The target is a bacterial P-type Cu(+) transporter.

Target sequence: MAQTIELNITGMTCDHCVNAVTAALKGVPGVQEAVVSLAEKAARITGENLDPAKLIEAVKEEGYEAALP

Starting minibinder: SRAALEAEEDRVRQPARQRLGAFTSRLNEMEAAMLPALARRARRLGIRDPAEIERGQNMIFDMFDRMKEEKRRELERELERPLREVRRRFRQ

Structure prediction before any mutation:
């Protein structure tokens, strides 16, 4: 059953950052879709068997801060 | 079990992940400072062609992307022996 997880992300300043974060999130097992918004400073992740900790870590590896709302 | 192996591999990777995040955060700060400086320089020189401005931005993006990837590869190489050892233990 598909889940949706939202993350608040700080430190993103341009569209290039958004692309990097989107790719990082999509690389996490179980992720089917990731929509990252620079304006909202947030991501919406949809998938199955999602682990919020792994999603947060993927964003942190790209050099940004992430947390659940 | 497979889940236990994956958990131990994740534990072994964790310090390198933290080092990578700190490194990439510092690079993101540098990139964020360079992009406005490039834009100011372009305006001072009268460069207004969007394609030329984009090429300059892409050169900066490519430079930082390569440095991040090089660091990621370096840390992965450091993990090769520890991960091999973990995998050996789980075969016993």
């Amino acid at each position: 059953m598909a889940q949706t997880i939202e993350l608040n992300i700080t430190g993103m300043t341009c569209d290039h950052c958004v692309n990097a974060v989107t790719a990082a999130l999509k690389g996490v097992p179980g992720v089917q879709e990731a929509v990252v918004s620079l304006a909202e400073k947030a991501a919406r992740i949809t998938g199955e068997n999602l682990d919020p900790a792994k999603l947060i870590e993927a964003v942190k590896e790209e050099g940004y801060e992430a947390a659940l709302p | 079990s497979r889940a236990a192996l994956e958990a131990e591999e994740d534990r072994v990777r964790q310090p390198a992940r933290q080092r990578l995040g700190a490194f990439t955060s510092r690079l993101n700060e540098m990139e964020a400072a360079m992009l406005p400086a490039l834009a100011r320089r372009a305006r001072r020189l009268g460069i207004r062609d969007p394609a030329e401005i984009e090429r300059g931005q892409n050169m900066i993006f490519d430079m930082f992307d390569r440095m991040k990837e090089e660091k990621r590869r370096e840390l992965e190489r450091e993990l090769e022996r520890p991960l091999r050892e973990v995998r050996r233990r789980f075969r016993q």

All the structures and binding outcomes described here are computed predictions, not measurements.

Trial 1 mutates the binder's Glu31 to Met and Arg41 to Glu, and predicted affinity rises sharply. The starting design cannot be placed reliably on the target, whereas now Met31, on helix 1, grazes target Cys17 and Glu41 makes no lasting contact. A nonpolar side chain may suit the cysteine's surroundings better than a carboxylate, but neither mutation can be credited alone. This variant becomes the reference, on which further mutations are made.

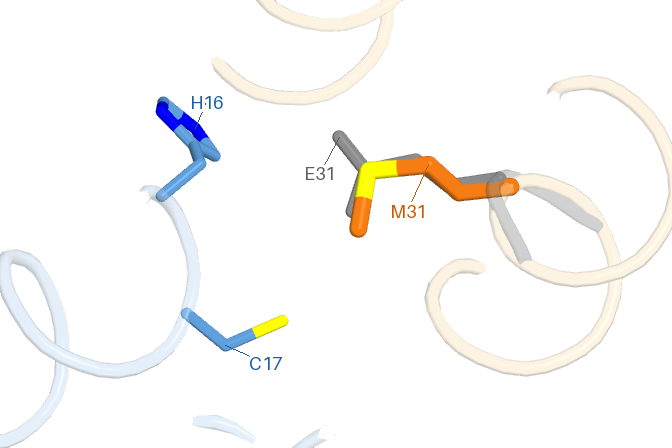
Glu31 to Met beside target His16 and Cys17, with the old side chain gray, the new one orange and target residues blue. The close-ups each come from a single predicted structure, whose polar contacts are dashed; the description keeps to bonds found in a majority of the models.

Trial 2, Phe61 to Asn on helix 2, is expected to reduce affinity. Both side chains rest against target His16, so the contact survives, but a small amide is probably a poorer partner for the histidine ring than a broad aromatic face. Phe61 stays.

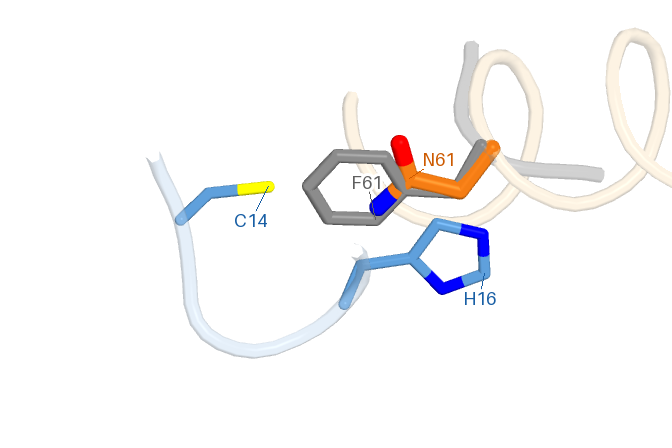
Phe61 to Asn, with target Cys14 and His16.

Trial 3 combines Asp10 to Trp with Asn28 to Met, both on helix 1, and is predicted to diminish binding greatly. In the reference, Asp10 forms a salt bridge with target Lys54, while Asn28 hydrogen-bonds to the target backbone at Glu62 and Gly63 and lies against Tyr64. Neither replacement offers the same polar chemistry, and the variant has no well-defined placement. Either loss could be responsible, and neither mutation is kept.

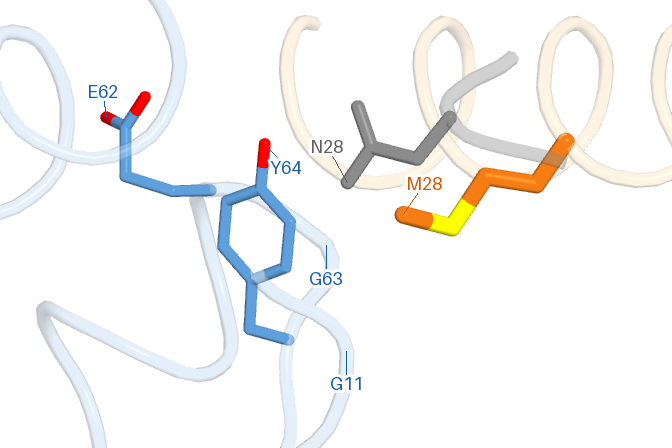
Asn28 to Met, with target Gly11, Glu62, Gly63 and Tyr64.

With Arg17 to Ala and Lys68 to Gly in trial 4, predicted affinity falls steeply. Arg17, on helix 1, normally leans on target Glu57 and pairs with Glu61; Lys68, on helix 2, only brushes target Glu62 and Tyr64. The variant no longer docks convincingly. Removing positive charge opposite this acidic patch is a plausible cause, though glycine may also loosen the helix. The reference stands.

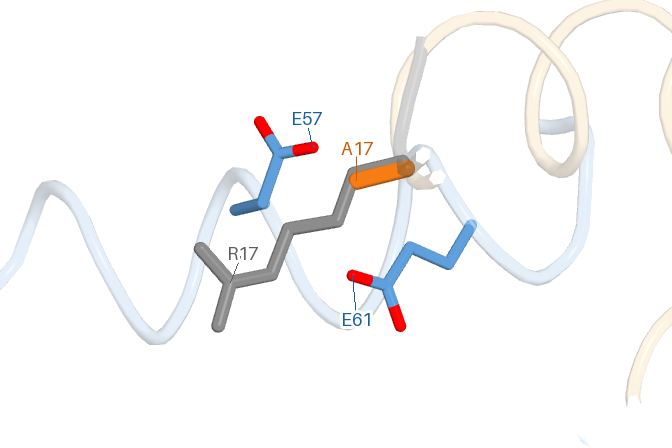
Arg17 to Ala, superimposed on the reference pose, with target Glu57 and Glu61.

Trial 5 changes Glu29 to Ala and Arg43 to Glu, and the result is expected to be a stronger binder. Neither helix 1 position holds a consistent contact with the target before or after, so the contacts do not explain the gain. Both mutations enter the reference.

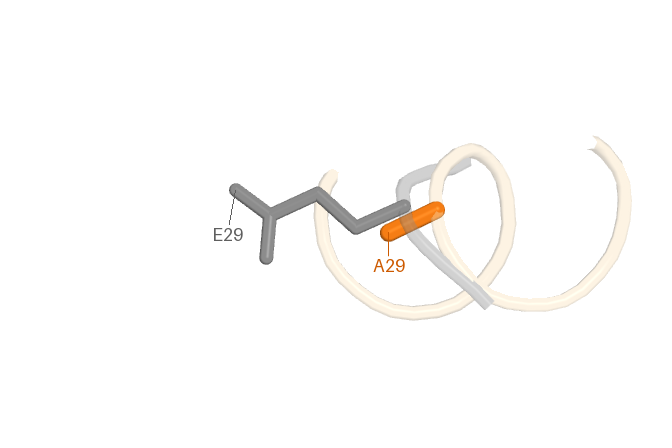
Glu29 to Ala, with no target residue near enough to be drawn.

In trial 6, Met31 to Val is predicted to diminish binding. The methionine lightly touches target Cys14, His16 and Cys17, while valine keeps none of these contacts. Nonpolar character alone seems insufficient, and the reach of a long, flexible side chain probably matters. Met31 is retained.

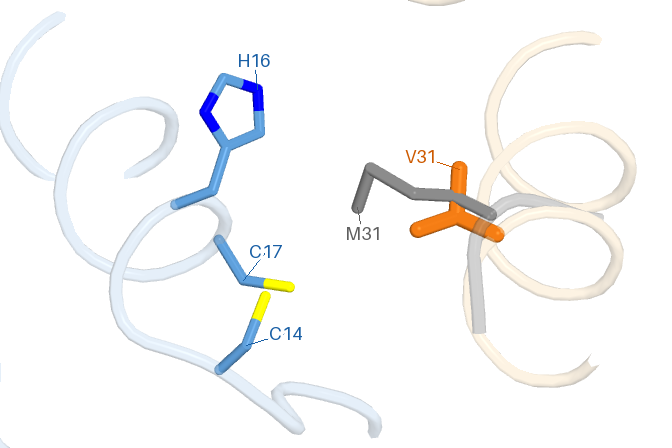
Met31 to Val, with target Cys14, His16 and Cys17.

Trial 7 takes Phe61 to Thr, and predicted affinity falls. Threonine still meets target His16, as asparagine does, but presumably covers less of the ring than phenylalanine. The reference keeps its aromatic side chain.

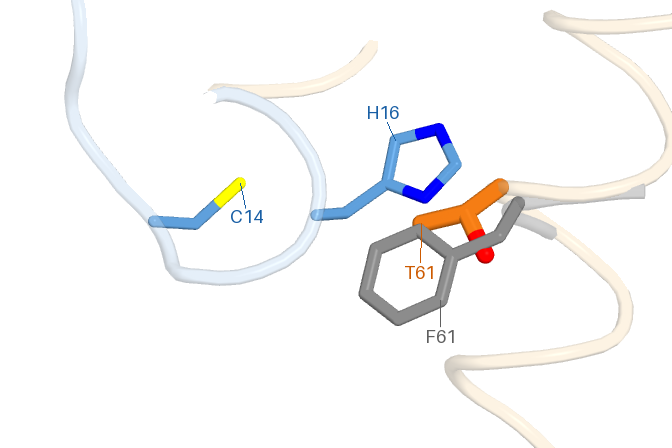
Phe61 to Thr, with target Cys14 and His16.

Trial 8, Leu20 to Phe with Asn28 to Ile, is expected to give a much weaker binder. In the reference, Leu20 on helix 1 sits against target Glu61, and Asn28 bonds to the target backbone just beyond it. The variant finds no dependable binding mode and is dropped. Isoleucine's side chain cannot make those hydrogen bonds, although crowding by the larger Phe20 could also contribute.

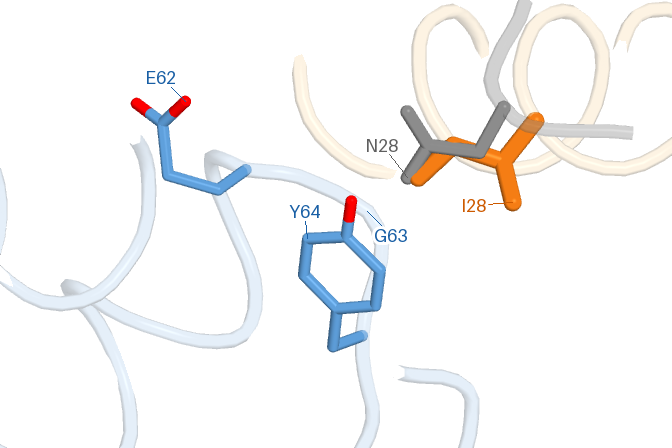
Asn28 to Ile, with target Glu62, Gly63 and Tyr64.

Gln14 to Asn and Asp65 to Tyr, paired in trial 9, are expected to reduce affinity. Gln14's glancing contact with target Glu57 disappears, as does the hydrogen bond from Asp65, on helix 2, to target His16. Binder Arg17 also stops resting on target Glu61. In exchange, binder Asn58 bonds to His16, and binder Lys68 gains a salt bridge and a backbone hydrogen bond with target Glu62. These apparently fail to compensate, and the reference holds.

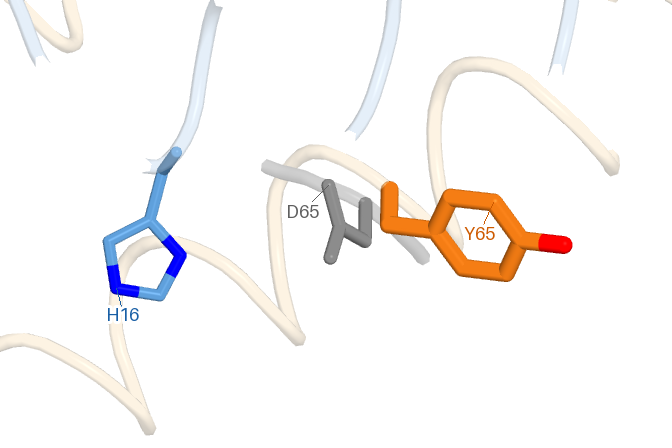
Asp65 to Tyr, with target His16.

Trial 10 mutates Phe61 to Ser and Lys68 to Ala, and predicted affinity falls a long way. The original residues contact target His16 and, faintly, Glu62 and Tyr64; with both shortened, the binder's position becomes uncertain. Losing the aromatic ring likely explains part of this, and losing the lysine may add to it. Both mutations are discarded.

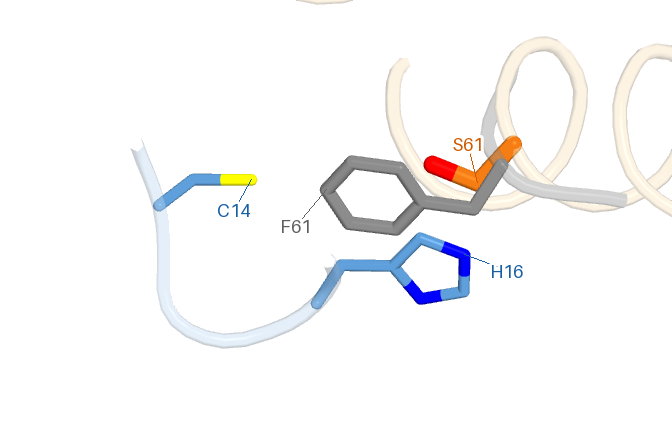
Phe61 to Ser, superimposed on the reference pose, with target Cys14 and His16.

Trial 11, Thr24 to Asn on helix 1, is predicted to boost binding. Threonine hydrogen-bonds to the target backbone at Glu61 and Gly63 and lies against Glu62. Asparagine keeps the Glu61 bond and the Glu62 contact but gives up the bond to Gly63, so the contacts alone do not account for the gain. Perhaps the amide bonds with better geometry. Asn24 joins the reference.

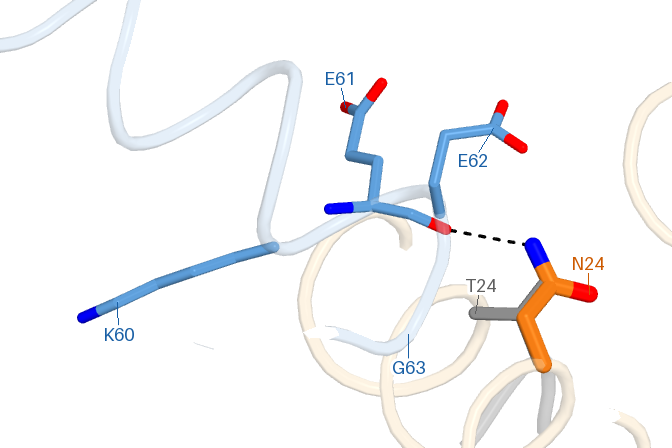
Thr24 to Asn, with target Lys60, Glu61, Glu62 and Gly63.

The trial 12 variant, Phe61 to Leu with Lys68 to Arg, is expected to be a weaker binder. Leucine maintains contact with target His16, while Arg68 trades the lysine's light touch on target Glu62 and Tyr64 for an equally light one on His16. This fits a preference for an aromatic ring at binder position 61, but the two effects cannot be separated. Neither mutation is adopted.

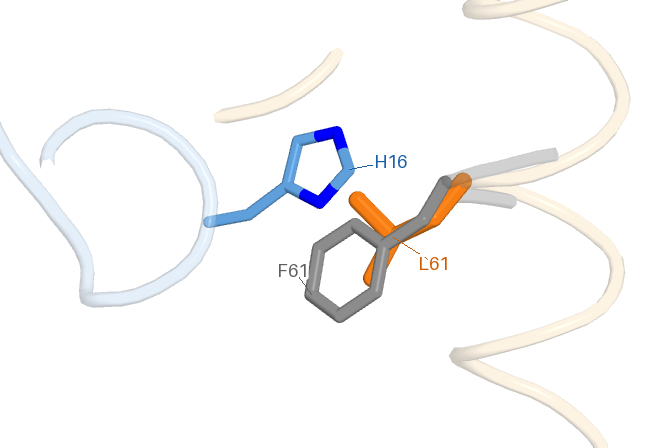
Phe61 to Leu, with target His16.

In trial 13, Gln18 to Glu leaves predicted affinity essentially unchanged. Neither side chain at this helix 1 position engages the target persistently, which may be why the added charge is tolerated. The reference keeps Gln18.

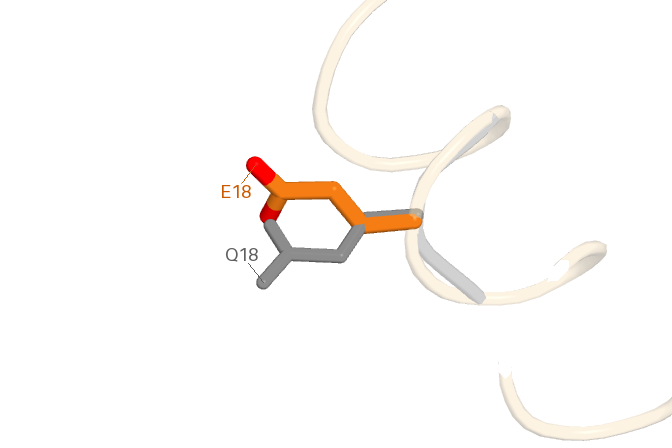
Gln18 to Glu, with no target residue close enough to show.

Trial 14 pairs Asn28 to Gln with Leu35 to Met and is expected to reduce affinity substantially. Gln28 still touches and hydrogen-bonds to target Tyr64, but loses the backbone bonds to Glu62 and Gly63. Further along helix 1, Met35 loses the leucine's marginal contact with target Cys14. Binder Lys68 gains a salt bridge and a backbone hydrogen bond with target Glu62. Glutamine's extra methylene may put its amide out of register with the backbone, though Met35 could share the blame. The pair is set aside.

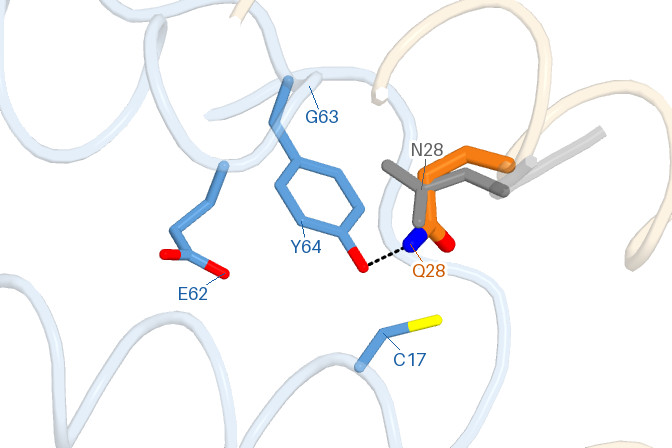
Asn28 to Gln, with target Cys17, Glu62, Gly63 and Tyr64.

After Asp65 to Pro in trial 15, predicted affinity falls. The hydrogen bond to target His16 goes, and binder Lys68 again engages the side chain and backbone of target Glu62 without making up the difference. The lost bond is a likely cause, and proline may also distort helix 2. Asp65 stays.

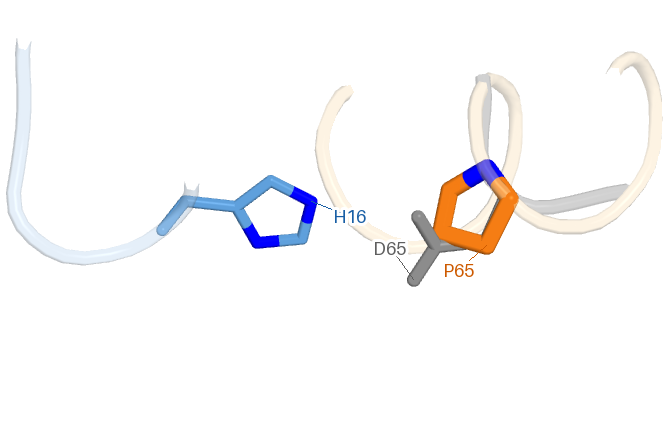
Asp65 to Pro, with target His16.

Trial 16, Ala32 to Met with Lys68 to Arg, is predicted to diminish binding. Where Ala32 on helix 1 just reaches target Thr13, methionine settles against both Thr13 and Cys14. However, Arg68 leaves target Glu62 and Tyr64 to graze His16, and binder Asn28 loses its bond to the backbone of target Gly63. The added packing seems not to offset these changes, so the reference is unaltered.

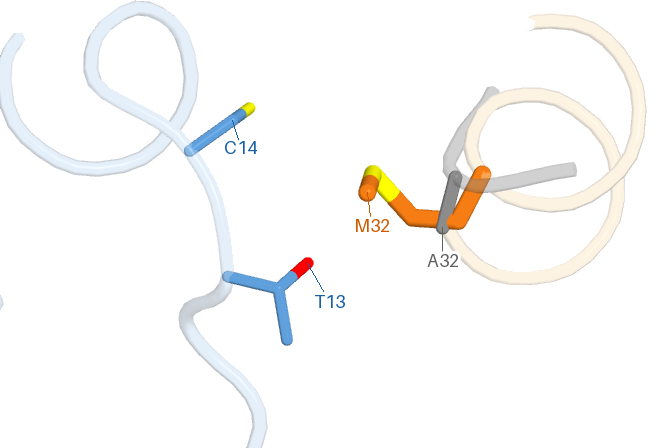
Ala32 to Met, with target Thr13 and Cys14.

Asn28 to His and Asp65 to Gln, in trial 17, are expected to make a far weaker binder. Histidine preserves the bonds to target Tyr64 and the Glu62 backbone, but merely rests against Gly63. Gln65 lets go of target His16, which bonds to binder Asn58 instead, and target Glu62 switches its salt bridge from binder Arg72 to Lys68. The losses at both mutated sites plausibly add up, and neither mutation is kept.

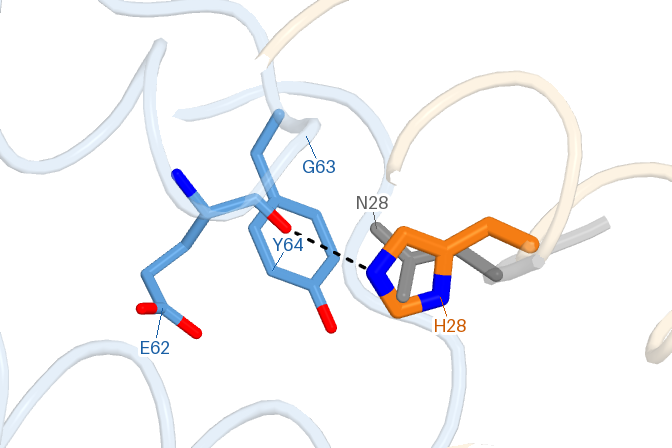
Asn28 to His, with target Glu62, Gly63 and Tyr64.

Trial 18 changes Arg17 to Lys, and predicted affinity stays about level. Arginine lies along target Glu57 and Glu61 and forms salt bridges with both; lysine keeps the packing but pairs only with Glu57. A long, positively charged side chain appears sufficient here. The reference retains Arg17.

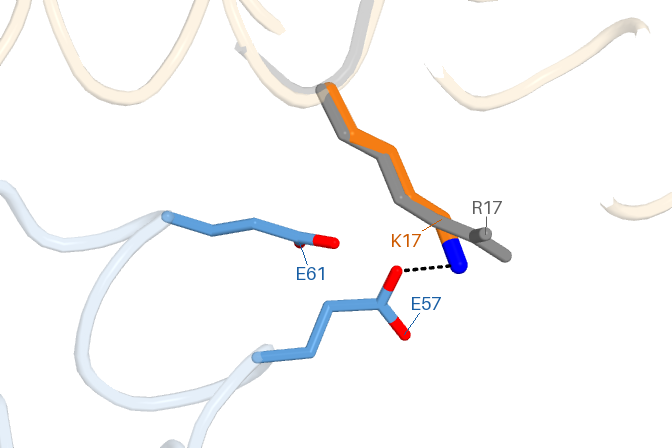
Arg17 to Lys, with target Glu57 and Glu61.

The best design is the reference from trial 11, which carries Thr24 to Asn, Glu29 to Ala, Glu31 to Met, Arg41 to Glu and Arg43 to Glu. It has a confidently modelled interface and is expected to be a much stronger binder than the starting design.

Final sequence: SRAALEAEEDRVRQPARQRLGAFNSRLNAMMAAMLPALAREAERLGIRDPAEIERGQNMIFDMFDRMKEEKRRELERELERPLREVRRRFRQ

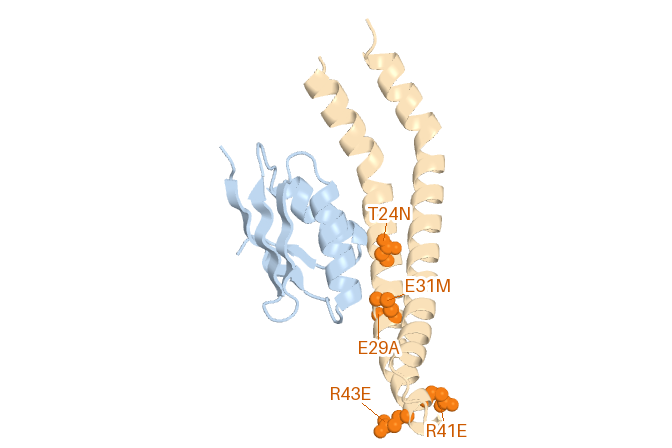
The final complex, with the target pale blue, the binder pale orange and side chains that differ from the start as orange spheres.

The predictions favor a binder that meets the target backbone from Glu61 to Gly63 with short amides. Binder Asn24 and Asn28 supply these hydrogen bonds, with Ser25 resting on target Gly63 and Asn28 also engaging target Tyr64. The target's acidic side chains call for long, positively charged partners: Arg or Lys at binder position 17 facing Glu57 and Glu61, and binder Arg72 facing Glu61 and Glu62, with binder Leu20 adding nonpolar contact to Glu61. Around target His16, the favored binder residues are an aromatic Phe61, a long, nonpolar Met31 and a hydrogen-bonding Asp65.

The predictions argue against shrinking binder positions 31 or 61 and against giving up the Asp65 bond. They also discourage replacing Asn28, even with glutamine, or Lys68, although both are only ever changed alongside another mutation. Extra contacts deserve caution when they come at the cost of the existing hydrogen bonds from Asn28 and Asp65.